The target was a DUF3253 domain-containing protein from Bradyrhizobium, or possibly one domain of it.

Target sequence: MTNETPGEAPTFDSTLRWDEVELPSPIAESDLDDVLFSVMQPQWRKTAMILVKADERCRERSWPIGLAVLAARVQALAEAGRIDHQGELRYWRFSEVRLKP

Starting binder, a 94-residue minibinder: SKRVEKMQAKVAKIIADVLEKKGMSPFIATLLAWVFLPPSKDPIKMKNYLESKEIAEKKGYKPVLKFILEKDKDILKEMGLNEKDLEELRRKAQ

Predicted starting complex, target first:
């Protein structure tokens, strides 16, 4: 499904699910979780901001992990109740996440 | 409204240009530049969002940019903008 709006910034989104992801060795699921938690805040932040900061952390580590994979992991963390979320997480500009209190 | 959307797009373009100067790709810069403009679950950010829309409707894009610089400096700094970058944005808001 595409959500294009003429004359505005594109809707940044992904439909990738965590069960569709194969992480390249030796990167573990917990390694991504550590990165994602390290860039989240107790205050609500847009998913887009969290993904960009996590992507930067992965680049610093030379991990070939892109935004869609990170978004899939954020979705999985939210579904598991490990982070708070609001809005539809696939829509990065509109959804928000925060660390649980 | 079309006017609010146009003013928001002008603000986003100015912020994205500064982010690109710092080495961000146009895609990432655009993605980040628009985080100020949708509504927020945070009550303080939601109040700021509603006020920024009224400013955009009634006053135009430069006062919106000035408002963001005053109210969302924390978010701008979290994006990696330093005081020199913020001063450039202030000049563009005049």
């Amino acid at each position: 499904m595409t959500n294009e709006t003429p004359g505005e910034a594109p809707t940044f989104d992904s439909t990738l699910r965590w069960d569709e992801v194969e992480l390249p060795s030796p990167i573990a699921e917990s390694d991504l979780d550590d990165v994602l938690f390290s860039v989240m805040q107790p205050q609500w932040r847009k998913t887009a901001m969290i993904l960009v900061k996590a992507d930067e952390r992965c680049r610093e580590r030379s991990w070939p992990i892109g935004l869609a994979v990170l978004a899939a992991r954020v979705q999985a963390l939210a579904e598991a109740g490990r982070i708070d979320h609001q809005g539809e997480l696939r829509y990065w500009r509109f959804s928000e996440v925060r660390l649980k209190p | 409204s079309k006017r609010v959307e146009k003013m928001q797009a002008k603000v986003a373009k100015i912020i994205a240009d500064v982010l690109e100067k710092k080495g961000m790709s146009p895609f990432i810069a655009t993605l980040l530049a628009w985080v100020f403009l949708p509504p927020s679950k945070d009550p303080i950010k939601m109040k700021n969002y509603l006020e920024s829309k009224e400013i955009a409707e009634k006053k135009g894009y430069k006062p919106v940019l000035k408002f963001i610089l005053e109210k969302d400096k924390d978010i701008l700094k979290e994006m990696g903008l330093n005081e020199k970058d913020l001063e450039e944005l202030r000049r563009k808001a005049q």

The site on the target combined a hydrophobic patch, formed by loop residue F12 and helical residues A48, M49 and V52, with a more polar stretch of loops and strands carrying W44, R45, K46, Q86, R93, F94 and E96. In the starting design, the binder's second helix lay over the patch, the following loop ran along the polar stretch, and the fourth helix met target R45, M49 and K53. All structures and effects on binding came from computational prediction, not measurement.

## Candidate 1: I75E and E78D

The variant with I75E and E78D, both in the binder's fourth helix, showed no real gain or loss in predicted binding. I75 had rested against target R45 and M49, whereas glutamate found no lasting partner. D78 kept the salt bridge to target R45 and the backbone hydrogen bond to K53 but no longer reached M49, and binder D74 lost its salt bridge. This edge of the interface seemed tolerant. The starting design remained the running best.

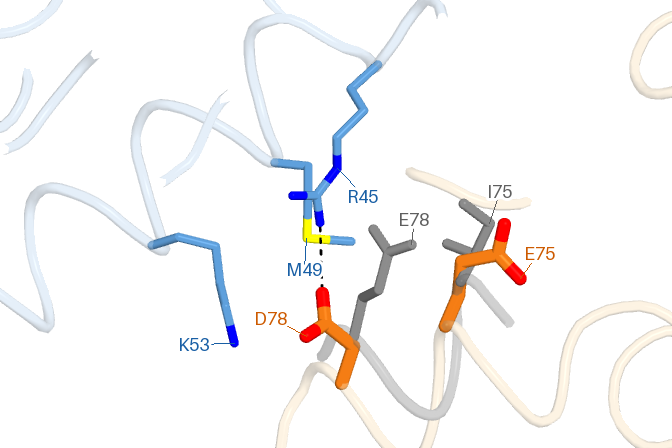
Binder substitutions I75E and E78D, with old side chains in gray, new ones in orange, and target R45, M49 and K53 in blue. Each close-up shows one of several predicted models, with close polar atoms joined by dashes; the text goes by what most predictions agree on, which may be fewer bonds.

## Candidate 2: W34Q and S40R

W34Q in the second helix and S40R in the loop were predicted to leave the binder gripping the target far more tightly. Tryptophan had lain against target A9 and R93; glutamine stayed against R93 and added a hydrogen bond, a natural pairing of an amide with arginine. R40 gave up serine's hydrogen bond to target E96 and only grazed it. The contacts pointed to Q34, though this candidate could not separate the two substitutions. Both entered the running best.

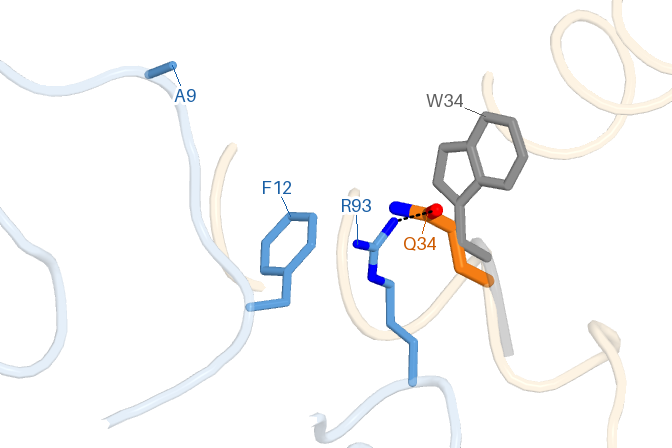
Binder W34Q with target A9, F12 and R93.

## Candidate 3: L31D

As for L31D, modelled binding suffered badly. L31 had sat in the second helix among target F12, A48, V52, W92 and R93, and with aspartate the binder could not be placed reliably. Burying a carboxylate in a mostly hydrophobic pocket was probably too costly, and leucine stayed.

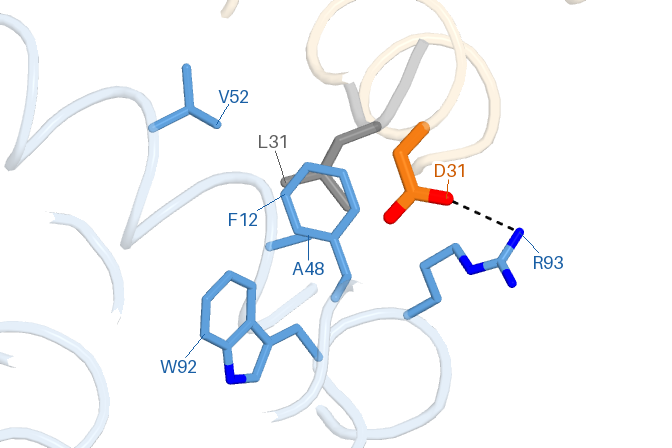
Binder L31D with target F12, A48, V52, W92 and R93.

## Candidate 4: V35A and F36P

Predicted binding with V35A and F36P, where the second helix met the loop, worsened greatly. Valine had fitted against target K46 and M49, while alanine only brushed K46 and R93. Proline reached target R93 and F94, where phenylalanine had made no steady contact, but binder K41 lost its backbone hydrogen bond to target E96. Proline's rigid backbone may have distorted the loop. Neither substitution was kept.

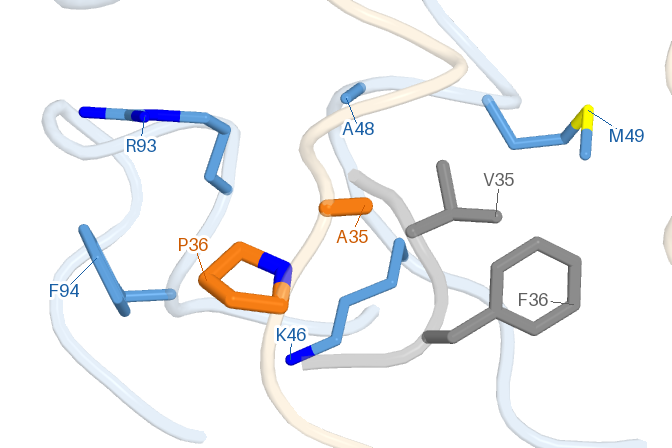
Binder V35A and F36P with target K46, A48, M49, R93 and F94.

## Candidate 5: P39S and K41L

The loop changes P39S and K41L hurt predicted binding severely. Serine traded proline's contact with target F94 for a hydrogen bond to Q86. Leucine, like the lysine before it, lay against target W44 and Q86, but the backbone hydrogen bond to E96 disappeared. A looser loop or that missing bond could have been responsible, and the pair was dropped.

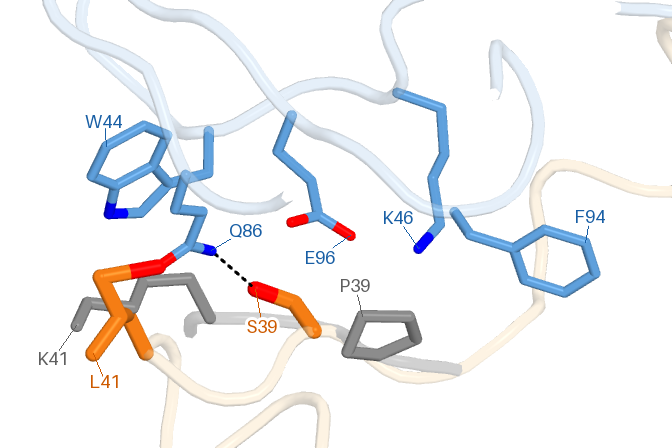
Binder P39S and K41L with target W44, K46, Q86, F94 and E96.

## Candidate 6: F27Y and L37F

With F27Y and L37F present, the binder's hold was expected to tighten. In the second helix, tyrosine kept an aromatic ring against target F12 and L67 and touched P10 instead of E4. In the loop, position 37 lost its backbone hydrogen bond to target K46 and had no steady partner, while binder P39 regained such a bond. Either ring packing or a resettled loop may have helped. Both substitutions joined the running best.

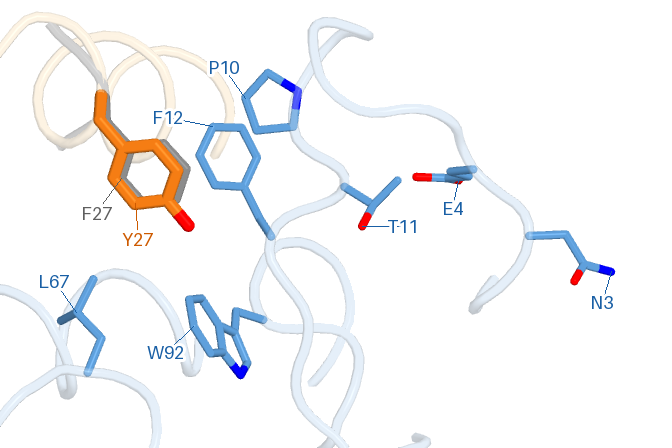
Binder F27Y with target residues including E4, P10, F12 and L67.

## Candidate 7: Y27I and R40S

The Y27I and R40S variant was predicted to bind worse and was dropped. Isoleucine kept only target F12, losing P10 and L67, while serine restored the hydrogen bond to target E96. The loss of the broad aromatic ring seemed the likelier cause.

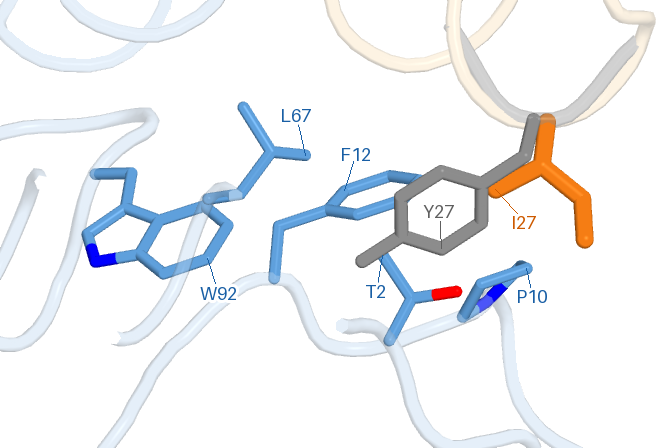
Binder Y27I with target residues including P10, F12 and L67.

## Candidate 8: R40K

R40K left the binder holding far less tightly in the prediction. Arginine had only skimmed target K46 and E96, and lysine made no lasting contact, which by itself explained little. Nearby, however, binder P39 lost its backbone hydrogen bond to target K46, and binder K41 came away from target W44 and Q86. The loop had apparently rearranged, with new contacts by binder P39 and I44 failing to compensate. Lysine was not kept.

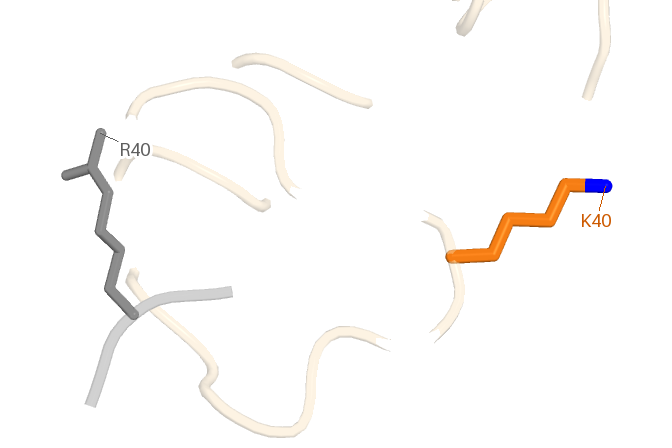
Binder R40K, with the old binder laid onto the new pose and no target residue near enough to draw.

## Candidate 9: Q34W

In the case of Q34W, computed binding suffered heavily. Tryptophan still leaned on target R93 but lacked glutamine's hydrogen bond, and binder M79 lost touch with target M49. This lone reversal suggested that a polar partner for R93 mattered more than bulk. Glutamine stayed.

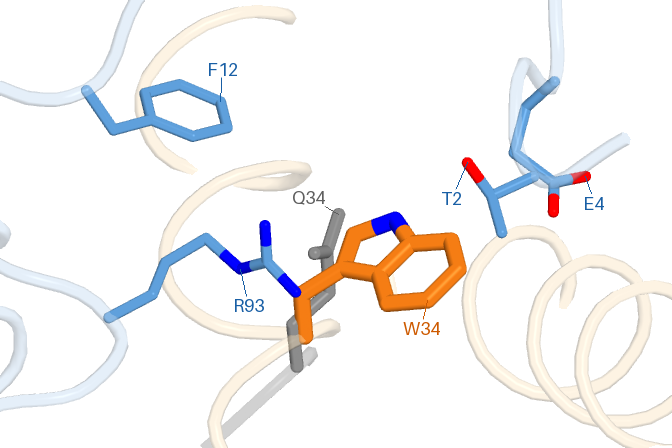
Binder Q34W with target T2, E4, F12 and R93.

## Candidate 10: P38K and R40V

Modelled binding with P38K and R40V worsened sharply. Proline had nestled against target K46 and F94; lysine kept F94 and made a backbone hydrogen bond to K46, but brought a positive charge close to target R93. Valine sat more firmly on target K46 and E96 than arginine had, while binder P39 lost its backbone bond. Charge repulsion and lost loop rigidity were plausible causes, and both substitutions were discarded.

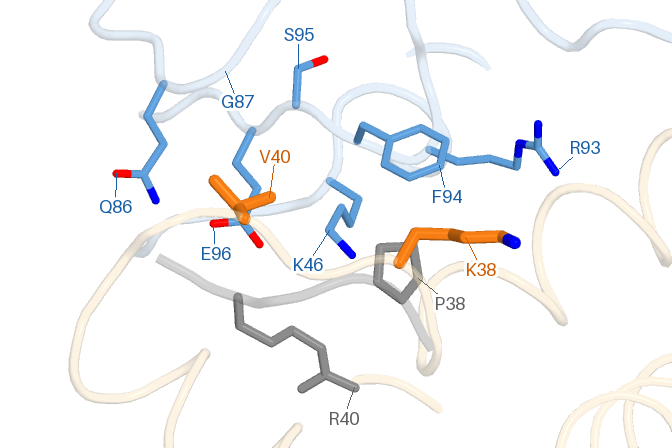
Binder P38K and R40V with target residues including K46, R93, F94 and E96.

## Candidate 11: V35D

The V35D change hurt predicted binding. Aspartate stayed against target K46 without forming a salt bridge, and both it and binder I75 lost contact with target M49. A charge seemed poorly suited to this partly hydrophobic spot, even beside a lysine, so valine remained.

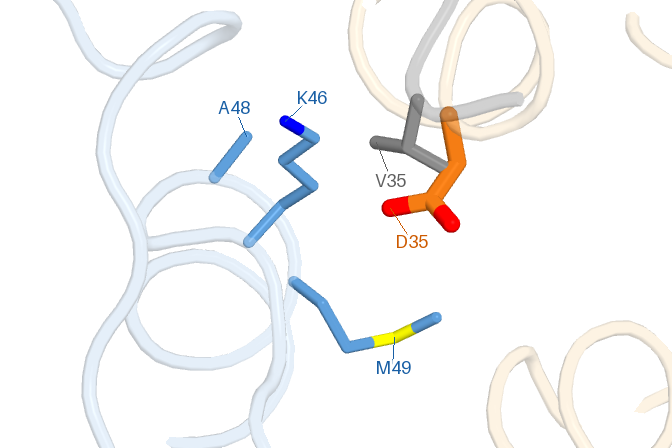
Binder V35D with target K46, A48 and M49.

## Candidate 12: L31Y

With L31Y in place, the binder's hold was expected to loosen greatly. Tyrosine kept leucine's contacts with target F12, A48 and R93 and added W92, but the binder shifted, and its T30 and M79 lost their contacts. The ring was probably too large for the pocket and was not carried forward.

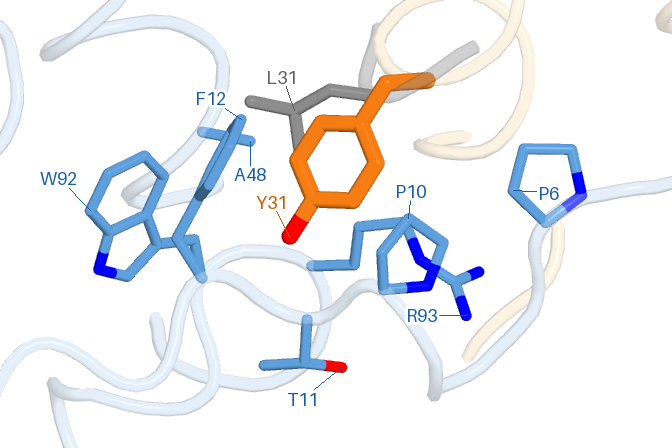
Binder L31Y with target residues including F12, A48, W92 and R93.

## Candidate 13: Q34W and N82D

The Q34W and N82D variant bound worse in the prediction and was set aside. Tryptophan spread over target A9, P10 and R93, again without the hydrogen bond. Binder loop position 82 had no steady contact before or after. Wider packing apparently did not replace glutamine's polar interaction.

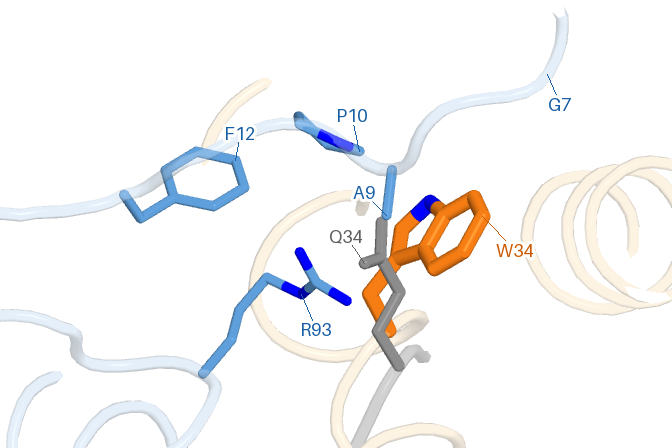
Binder Q34W with target G7, A9, P10, F12 and R93.

## Candidate 14: L31I

L31I was predicted to leave the binder far more weakly attached. Isoleucine lost target F12 and scarcely reached A48 and R93. As it matches leucine in size but branches closer to the backbone, the pocket seemed to select for shape as well as hydrophobicity. The running best was unchanged.

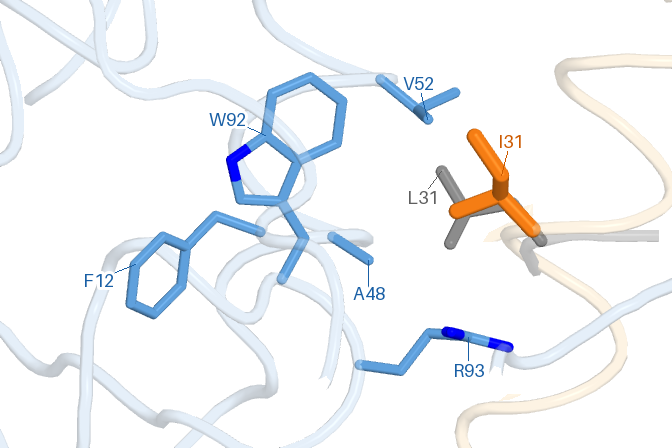
Binder L31I with target F12, A48, V52, W92 and R93.

## Candidate 15: R40S

For R40S alone, computed binding improved. Serine replaced arginine's glancing contacts with a hydrogen bond to target E96, and binder I28, L31 and D42 gained contacts with target L67, W92 and W44, respectively. A short hydroxyl side chain seemed to seat the loop better. The result also implicated Y27I in the decline of candidate 7. Serine entered the running best.

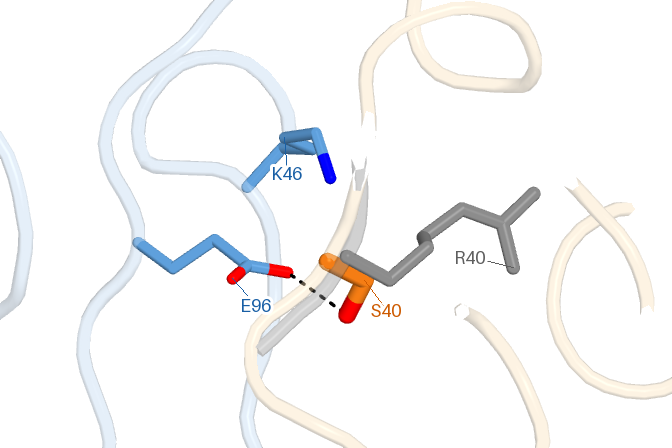
Binder R40S with target K46 and E96.

## Candidate 16: V35A

The V35A change was roughly neutral for predicted binding. Alanine gave up target M49 but stayed against K46, formed a backbone hydrogen bond to it and reached R93. This tolerance hinted that F36P had been the greater problem in candidate 4, although the surrounding sequence differed. Valine was retained.

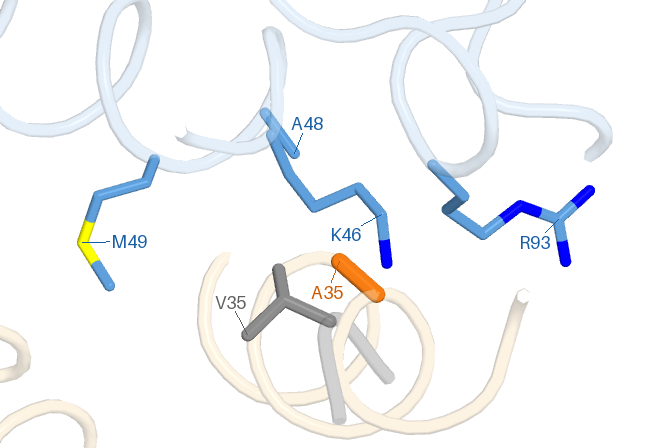
Binder V35A with target K46, A48, M49 and R93.

## The overall best design

Candidate 15 was the overall best, with a confidently modelled interface and far better predicted binding than the start. It carried F27Y, W34Q and L37F, position 40 having returned to serine.

Final sequence: SKRVEKMQAKVAKIIADVLEKKGMSPYIATLLAQVFFPPSKDPIKMKNYLESKEIAEKKGYKPVLKFILEKDKDILKEMGLNEKDLEELRRKAQ

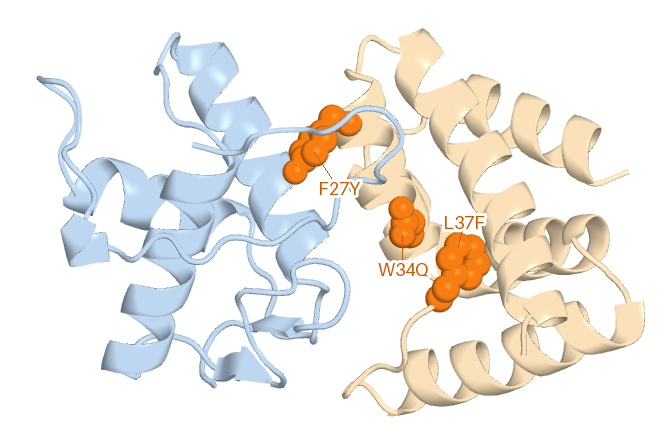
The final complex, with the target in pale blue, the binder in pale orange, and the side chains changed by F27Y, W34Q and L37F as orange spheres.

## What the target wanted from a binder

On the binder's second helix, the predictions favored an aromatic ring at 27 against target P10, F12 and L67, leucine at 31 among target F12, A48, W92 and R93, glutamine at 34 to hydrogen bond with target R93, and a small nonpolar residue at 35. In the loop, they favored serine at 40 facing target E96, along with binder P38, P39 and K41, although these three were changed only in pairs of substitutions. The fourth helix covered target R45 and M49 and tolerated the one pair tried there.

The predictions disfavored aspartate, tyrosine or isoleucine at binder position 31, isoleucine at 27, tryptophan at 34, aspartate at 35 and long cationic side chains at 40. Less directly, they argued against proline at 36, a positive charge at 38 beside target R93, and loop changes that left target K46 or E96 without a backbone hydrogen bond.